An antibody Fv against a phage tail protein

A valine ends the modelled chain of this phage tail protein, offering a branched hydrocarbon side chain right beside the terminal backbone oxygens. The site around it takes in the chain's first methionine, several strand residues and a loop of mostly small or polar ones. All structures and outcomes here are computed predictions, and none comes from a binding experiment.

The target sequence is: MAETFNNASVKLTTTSATDIYQAPTGNAADRAIVLSCLVANVDGTNNADITITVTDGSNNVLSTLASTITVPADASLEVIANKLILKQSQKVRATASAANDLEVTLSALEITV

The starting Fv, numbered sequentially along each chain, is: VH: QVQLVQSGAEVKKPGSSVKVSCKASGYTFTRYPIHWVRQAPGQGLEWMGWIFLLFDEEQYNEKFKGRVTITADKSTSTAYMELSSLRSEDTAVYYCARITRYSSYWGQGTTVTVSS VL: DIQMTQSPSSLSASVGDRVTITCKASQNIYKYLAWYQQKPGKAPKSLISSATSLQSGVPSRFSGSGSGTDFTLTISSLQPEDFATYFCQQIYGLTVTFGQGTKVEIK

Modelled complex:
Amino acid sequence: MAETFNNASVKLTTTSATDIYQAPTGNAADRAIVLSCLVANVDGTNNADITITVTDGSNNVLSTLASTITVPADASLEVIANKLILKQSQKVRATASAANDLEVTLSALEITV
Amino acid sequence: QVQLVQSGAEVKKPGSSVKVSCKASGYTFTRYPIHWVRQAPGQGLEWMGWIFLLFDEEQYNEKFKGRVTITADKSTSTAYMELSSLRSEDTAVYYCARITRYSSYWGQGTTVTVSS
Amino acid sequence: DIQMTQSPSSLSASVGDRVTITCKASQNIYKYLAWYQQKPGKAPKSLISSATSLQSGVPSRFSGSGSGTDFTLTISSLQPEDFATYFCQQIYGLTVTFGQGTKVEIK
């Protein structure tokens, strides 16, 4: 078993759903433990809304962690209340209400066998 | 060193059940899946399923769904495979194995013979 | 399920010959393929993992190549102890599947 800490840092430059992180794909027993998923609004003036979903590897939505939640100007939001387990190839995806206002930083522990 | 030691050979009648054990040593038992694989005489290898205690998960080959149950006891580092409603075509050598993308370790095999 | 098809099903070769065994996956498995050697009455022994990585203690005459769907095991100079059946195996899919095996006989 290998344990690897990893992160993803993504600026949301569009209002389309955007891949943030994908769990390891190499083995059906591979997992990722998402430790945090921070959304920061870096626009000093405008609020923006964030939607965070868990999907399979083909972008089918499995569940929604945040649905159109407002992130105030200059504020940040932690989306993960507890650890989130992703199975093989599952993703965290994000959709912003406005381009270039929101940045997403995700940290994970990857467990591969 | 990693070692998997299996229970001894079994002779069974059709319609009965068999439970094979696999005692693991030399590694942290819960941190790796244990696979069960069988091989009928003169035939290839057939995967039956795995158990992964770290995440409390099992996966089965659909061919055996409803007849196979894979369990484990972490206090004894022992995995079990139970196959029910035995038929003559279930005659095979049954292996447990710790299989990863990097390596595999196999038990010595357990011969199960199903005959009337 | 991901089907694994080996070629040939059997072969005979002389000591010193180069032997090539192929394995084809029914869909992309990237590099997540292993090769095994099995002698009669014994459990399978791992030779190659991740398509190309030689296992510890395995002679350098064994090599693996390929990715995606097409994979090859090569024995560069066949030795008498290489009489065995060889299997490919994928671990990428939800189920583990094996090739049907290739029996290598030494003349």
């Amino acid at each position: 078993m290998a344990e690897t800490f990893n992160n993803a840092s993504v600026k949301l430059t569009t209002t389309s759903a955007t891949d943030i992180y994908q769990a390891p794909t190499g083995n059906a027993a591979d997992r990722a433990i998402v430790l945090s998923c921070l959304v920061a609004n870096v626009d000093g003036t405008n609020n923006a809304d964030i939607t965070i979903t868990v999907t399979d590897g083909s972008n089918n939505v499995l569940s929604t962690l945040a649905s159109t939640i407002t992130v105030p100007a200059d504020a940040s939001l932690e989306v993960i209340a507890n650890k989130l387990i992703l199975k093989q190839s599952q993703k965290v995806r994000a959709t912003a209400s406005a381009a270039n206002d929101l940045e997403v930083t995700l940290s994970a522990l990857e467990i591969t066998v | 060193q990693v070692q998997l030691v299996q229970s001894g050979a079994e002779v069974k009648k059709p319609g009965s059940s068999v439970k094979v054990s696999c005692k693991a040593s030399g590694y942290t038992f819960t941190r790796y899946p244990i696979h069960w694989v069988r091989q009928a005489p003169g035939q290839g290898l057939e995967w039956m399923g795995w158990i992964f205690l770290l995440f409390d998960e099992e996966q089965y080959n659909e061919k055996f769904k409803g007849r196979v149950t894979i369990t484990a006891d972490k206090s004894t580092s022992t995995a079990y495979m139970e196959l029910s409603s035995l038929r003559s075509e279930d005659t095979a050598v049954y292996y447990c194995a710790r299989i990863t993308r990097y390596s595999s370790y196999w038990g010595q095999g357990t011969t199960v013979t199903v005959s009337s | 399920d991901i089907q694994m098809t080996q070629s040939p099903s059997s072969l005979s070769a002389s000591v010193g010959d180069r032997v090539t065994i192929t394995c084809k996956a029914s869909q992309n498995i990237y590099k997540y393929l292993a090769w095994y050697q099995q002698k009669p009455g014994k459990a399978p022994k791992s030779l190659i993992s991740s398509a190309t990585s030689l296992q510890s203690g395995v002679p350098s005459r064994f090599s693996g190549s390929g990715s995606g769907t097409d994979f090859t095991l090569t024995i560069s100079s066949l030795q008498p102890e290489d009489f065995a059946t060889y299997f490919c195996q994928q671990i990428y899919g939800l189920t583990v599947t094996f090739g049907q095996g290739t029996k290598v006989e030494i003349k």

At the start, heavy Pro33, Thr100 and Arg101 surround that valine, target Val113, and the arginine also forms a salt bridge with target Asp30. Heavy Leu54 and Phe55 lie against target Ile111, while the light chain meets the target loop at Thr25, Gly26 and Asn27. This Fv is the first lead, and each design is compared with the current lead.

The first design carries heavy F52Y and outperforms the starting Fv in silico, becoming the current lead. In CDR-H2, the tyrosine rests on target Ala29 just as the phenylalanine does. Its hydroxyl adds a polar group without sacrificing the ring, but the unchanged contact does not explain the gain.

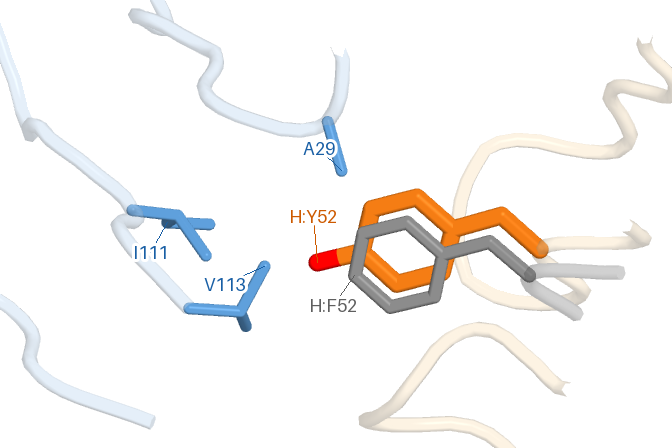
Heavy F52Y is shown near target Ala29, Ile111 and Val113, with the old side chain gray, the new one orange and target residues blue. In every panel, a dashed line is a polar contact in that particular model; the description keeps to bonds found in a majority of the models.

Heavy T100S, in CDR-H3, performs about level with the current lead in silico and is set aside. Serine still contacts target Val113, suggesting that threonine's methyl group contributes little. Elsewhere, heavy Tyr52 gains a hydrogen bond to the backbone of target Ala29, and heavy Leu54 leaves target Ile111.

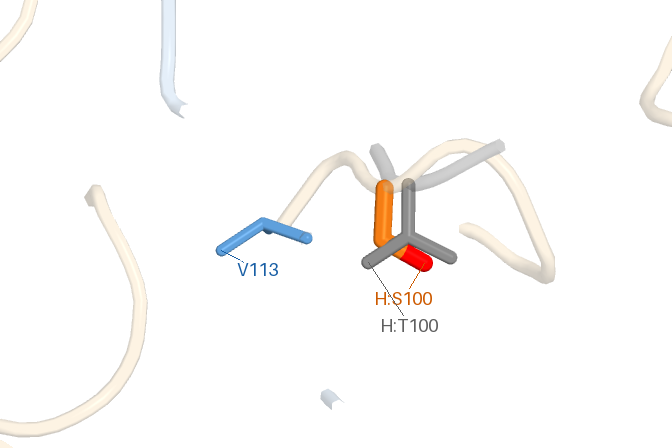
Heavy T100S is shown with target Val113.

A design combining heavy T100G and R101L with light I91Y underperforms in silico by a wide margin. It cannot be placed reliably on the target, so only the old contacts are informative. In the lead, heavy Thr100 touches target Val113, and heavy Arg101 lies on target Gly26, pairs with Asp30 and hydrogen bonds to the Val113 backbone. Light Ile91, in CDR-L3, contacts target Asn27 and makes a backbone hydrogen bond with Ala28. Glycine has no side chain, leucine has no charge and tyrosine needs more room, so any of the three could contribute.

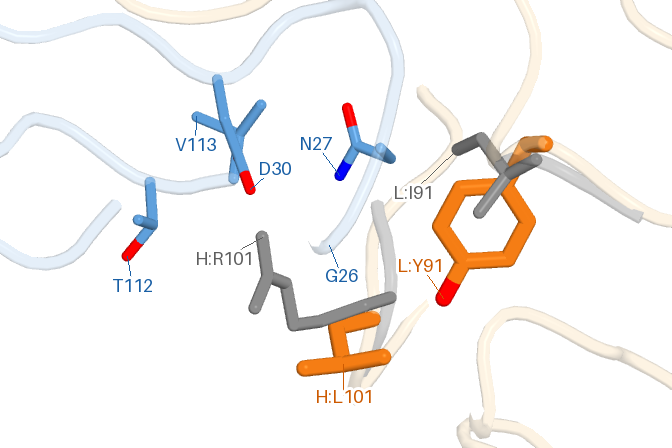
Heavy R101L and light I91Y are laid onto the earlier design's pose beside target Gly26, Asn27, Asp30, Thr112 and Val113.

With heavy E57D, T100S and R101K, the design underperforms the current lead in silico. Heavy Asp57, in CDR-H2, keeps the glutamate's salt bridge to target Arg31 and adds one to Lys87. In CDR-H3, however, Ser100 only grazes target Val113, and Lys101 gives up the arginine's salt bridge and hydrogen bond, merely brushing target Thr112 and Val113. Lysine may lack the reach and the broad hydrogen-bonding group needed to bridge two partners, though it is not tested alone.

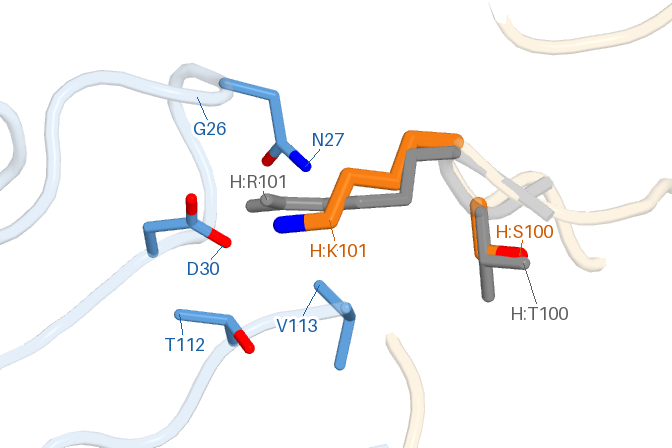
Heavy R101K and T100S are shown with target Gly26, Asn27, Asp30, Thr112 and Val113.

Heavy R31K, T100S and R101Y together also underperform in silico. Heavy Lys31, in CDR-H1, preserves the contact with target Met1. Heavy Tyr101 lies along the target loop, hydrogen bonding to Asp30 and to the backbone of Gly26 and Asn27, but the salt bridge and the bond to Val113 are gone. Heavy Ser100 again makes little contact with that valine, although heavy Tyr32 now reaches it. The new hydrogen bonds apparently do not repay what this combination loses.

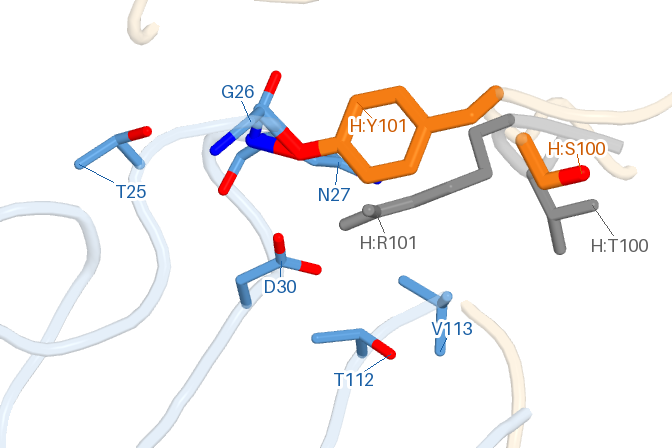
Heavy R101Y and T100S are shown with target Thr25, Gly26, Asn27, Asp30, Thr112 and Val113.

The design with heavy Y52L and L54W and light I91H falls far short of the current lead in silico. Heavy Leu52 still touches target Ala29, and light His91 retains the contacts with target Asn27 and Ala28. Heavy Trp54 meets target Met1 instead of Ile111, while heavy Phe55 loses target Ile33 and heavy Trp50 gains Ala28. A disturbed fit of CDR-H2 against the target's isoleucines is one plausible cause, but no single mutation can be blamed.

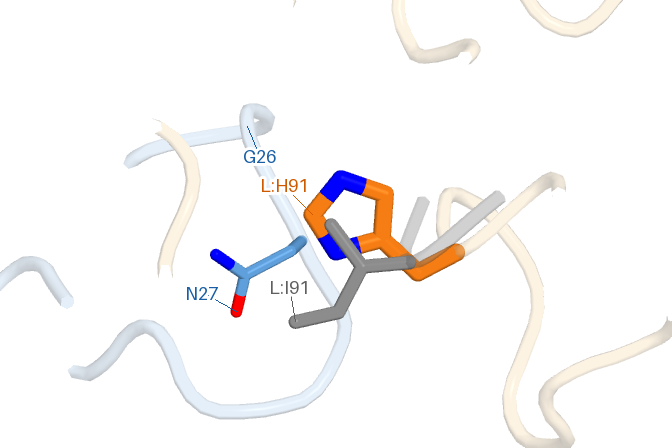
Light I91H is shown with target Gly26 and Asn27.

Heavy T100A with light Y92W and L94I roughly matches the current lead in silico and is not carried forward. Heavy Ala100 still contacts target Val113, and heavy Tyr32 joins it there, while heavy Arg101 adds a hydrogen bond to target Thr112. Light Trp92 exchanges packing on target Thr25 for a hydrogen bond to its backbone. It keeps the main-chain bond to target Gln88, which needs no particular side chain. Light Ile94, like the leucine, hardly reaches target Ala28.

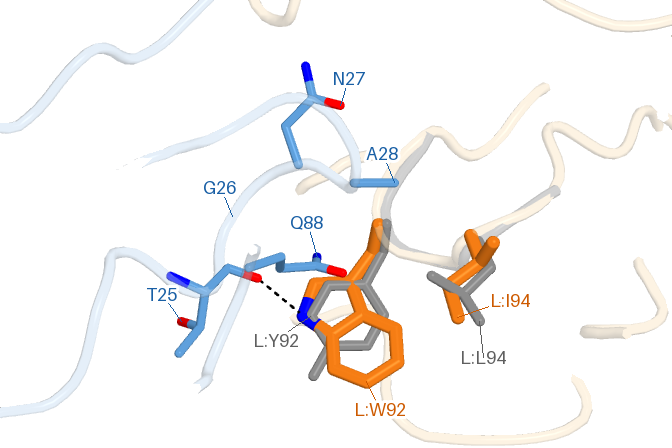
Light Y92W and L94I are shown with target Thr25, Gly26, Asn27, Ala28 and Gln88.

Combining heavy R101F with light Y32Q and Y92N makes no clear difference in silico, and the lead stands. Heavy Phe101 loses the arginine's polar bonds and only skims target Val113. Light Gln32, in CDR-L1, stays on target Gly26. Light Asn92 hydrogen bonds to the backbone of target Thr25 and Gly26 while keeping the bond to Gln88, and light Tyr30 now packs against Thr25. These gains may offset the loss, so the arginine appears replaceable in at least one setting.

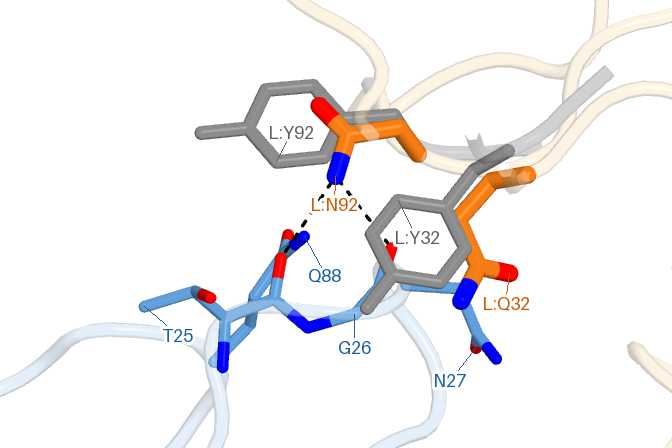
Light Y92N and Y32Q are shown with target Thr25, Gly26, Asn27 and Gln88.

On its own, heavy R31I performs much like the current lead in silico and is not kept. Isoleucine contacts target Met1 as arginine does, which suggests that hydrocarbon is enough here. Heavy Tyr32 replaces heavy Pro33 against target Val113, and heavy Tyr52 hydrogen bonds to the backbone of target Ala29.

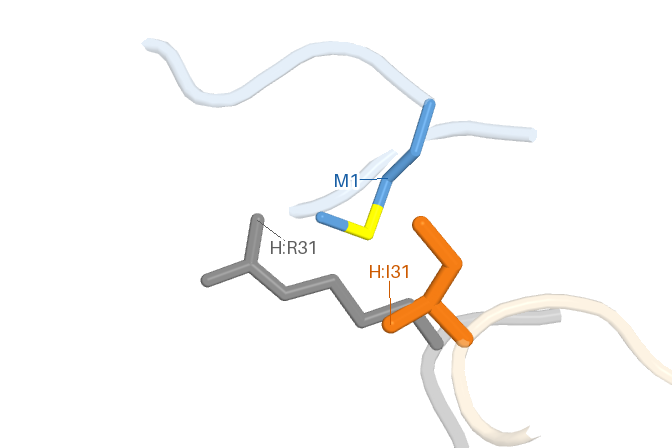
Heavy R31I is shown with target Met1.

Heavy P33A and F55G with light G93P underperform severely in silico. No dependable binding orientation emerges. In the lead, heavy Phe55 covers target Arg31, Ile33, Ile85 and Ile111, and glycine would leave that largely nonpolar patch bare. This is an appealing explanation, but the design also removes heavy Pro33 from target Val113 and puts a rigid proline where light Gly93 passes close to target Ala28.

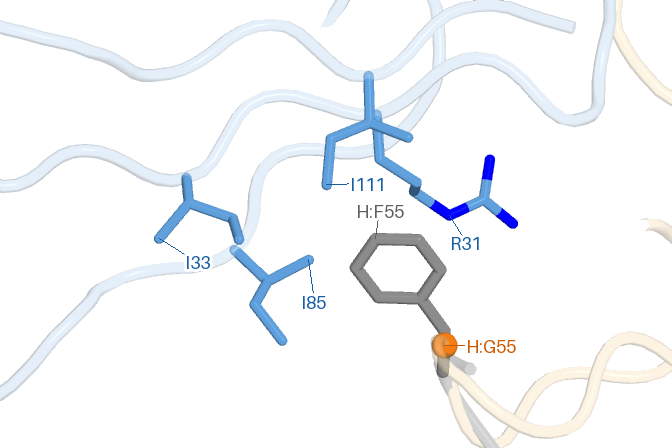
Heavy F55G is laid onto the earlier design's pose beside target Arg31, Ile33, Ile85 and Ile111.

A design with heavy E57D and light Y32F and G93R outperforms the current lead in silico and takes its place. Heavy Asp57 maintains the salt bridge to target Arg31. Light Phe32 extends its contact from target Gly26 to Asn27, and light Arg93 supplies a hydrogen bond to target Gln88 that the glycine does not make. Light Tyr92 gains target Gly26, heavy Trp50 gains Ala28, and heavy Tyr32 takes over from heavy Pro33 at Val113. Fuller coverage of the target loop may account for the improvement, whose credit belongs to the three mutations as a set.

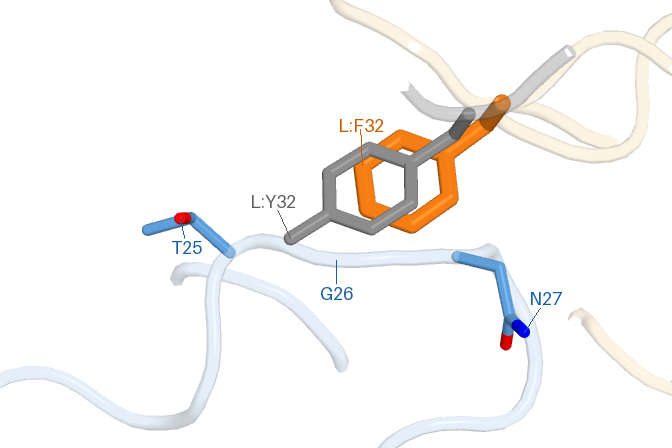
Light Y32F is shown with target Thr25, Gly26 and Asn27.

Light I91D alone underperforms the new lead heavily in silico. Aspartate keeps the contact with target Asn27 and the backbone bond to Ala28, but light Tyr92 loses its own bond to Ala28 and its contact with Gly26. Heavy Trp50 also leaves target Ala28, whereas heavy Pro33 gains Ala29 and Val113 and light Phe32 gains Thr25. A charge without a salt-bridge partner may be costly in this background, although the mixed contacts do not explain so large a drop.

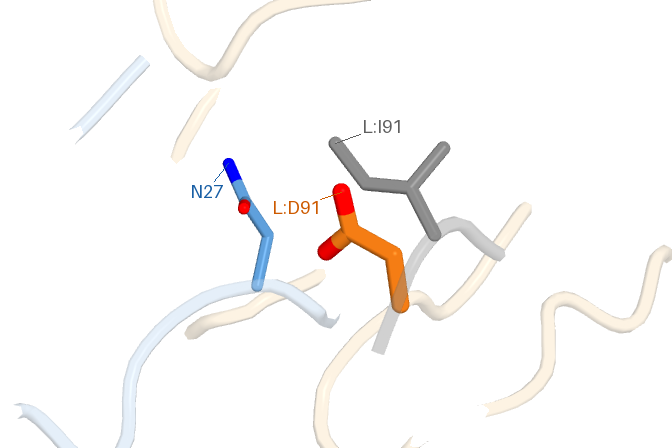
Light I91D is shown with target Asn27.

The single mutation heavy Y102W underperforms the current lead in silico. The CDR-H3 tyrosine has no persistent target contact, while the larger tryptophan reaches target Met1, Ala2 and Val113. Heavy Pro33 replaces heavy Tyr32 at that valine, and light Ile91 loses target Asn27. With these neighbours, extra contact at the chain ends may come at the expense of the fit along the loop.

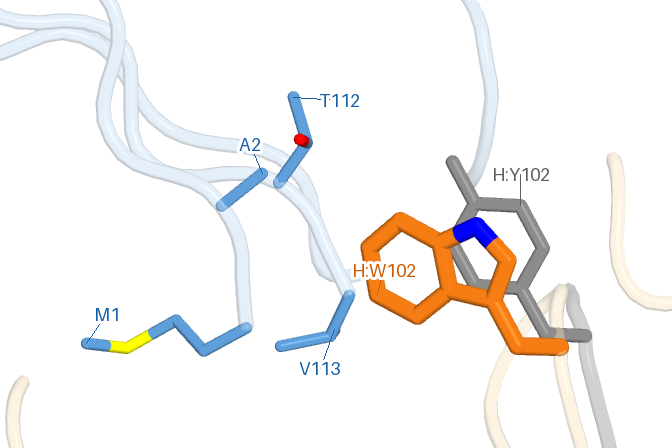
Heavy Y102W is shown with target Met1, Ala2, Thr112 and Val113.

Heavy Q59I, in CDR-H2, likewise trails the current lead in silico. The glutamine lies just within reach of target Lys87, and isoleucine makes no lasting contact. So small a change at the interface leaves the result unexplained.

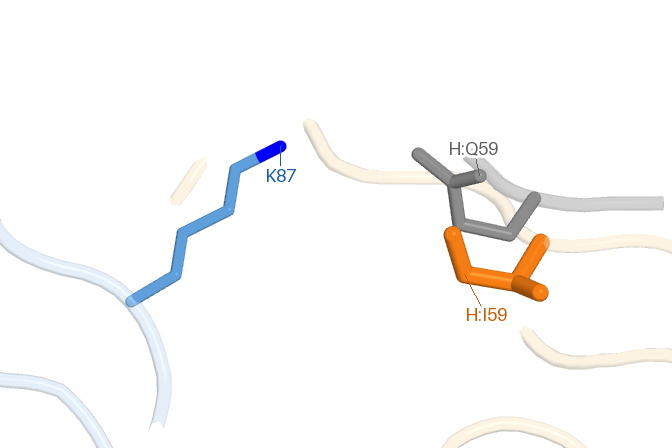
Heavy Q59I is shown with target Lys87.

Heavy Q59L and Y102W together with light I91D outperform the current lead in silico and are carried forward. Heavy Leu59 makes only a glancing contact, with target Ala28 in place of Lys87. Heavy Trp102 covers target Met1, Ala2, Thr112 and Val113, while heavy Arg101 gains Thr112 and heavy Pro33 displaces heavy Tyr32 at Val113. Light Asp91 holds target Asn27 but drops its backbone bond to Ala28. Light Tyr92 loses its bonds to target Ala28 and Gln88, and light Arg93 gains a backbone bond to Gly26. Two of these mutations are unfavorable alone, so their effects depend on context. A resettled CDR-L3 may accommodate the tryptophan, but the part played by heavy Leu59 is not isolated.

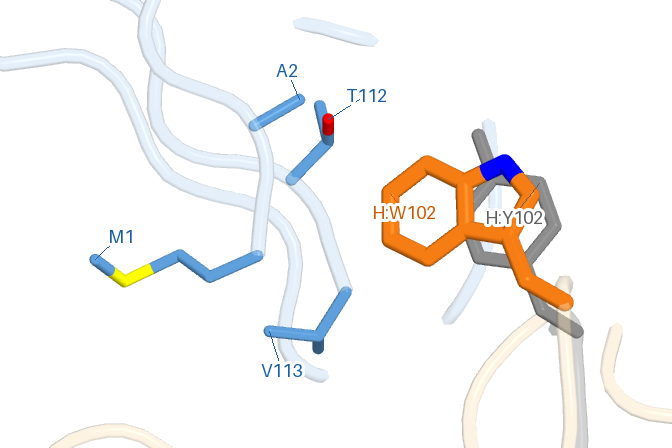
Heavy Y102W is shown with target Met1, Ala2, Thr112 and Val113.

This design is the best overall, far outperforming the starting Fv in silico, and its interface is predicted with confidence. It carries heavy F52Y, E57D, Q59L and Y102W and light Y32F, I91D and G93R.

Its sequence is: VH: QVQLVQSGAEVKKPGSSVKVSCKASGYTFTRYPIHWVRQAPGQGLEWMGWIYLLFDDELYNEKFKGRVTITADKSTSTAYMELSSLRSEDTAVYYCARITRWSSYWGQGTTVTVSS VL: DIQMTQSPSSLSASVGDRVTITCKASQNIYKFLAWYQQKPGKAPKSLISSATSLQSGVPSRFSGSGSGTDFTLTISSLQPEDFATYFCQQDYRLTVTFGQGTKVEIK

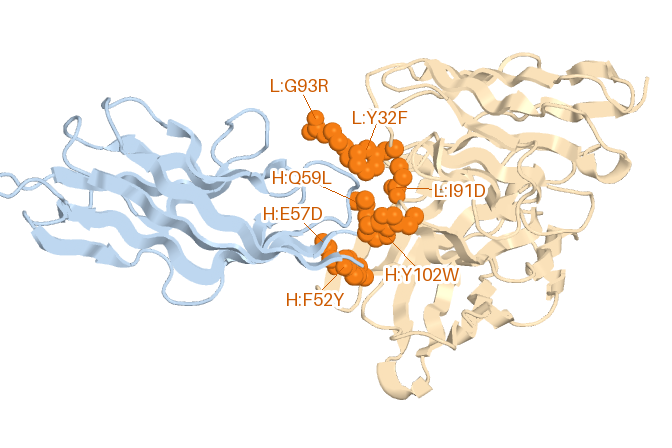
The whole final complex shows the target in pale blue and the binder in pale orange, with side chains that differ from the start as orange spheres.

For this target, the predictions favor an aromatic ring at heavy 55 over target Ile33, Ile85 and Ile111, with leucine beside it at heavy 54. They favor tyrosine at heavy 52 against target Ala29 and an acid at heavy 57 facing target Arg31 and Lys87. Arginine at heavy 101 is the best-supported link between target Asp30 and Val113, while heavy 31 and 100 tolerate some variation. Along the target loop, the preferred light chain has phenylalanine at 32 and arginine at 93, with CDR-L3 backbone available for hydrogen bonds. Tryptophan at heavy 102 and aspartate at light 91 are favored only together, in the company of heavy Leu59. The predictions argue against introducing either alone, against isoleucine at heavy 59, and against combinations that strip side chains from the contacts with Val113 and the isoleucine patch.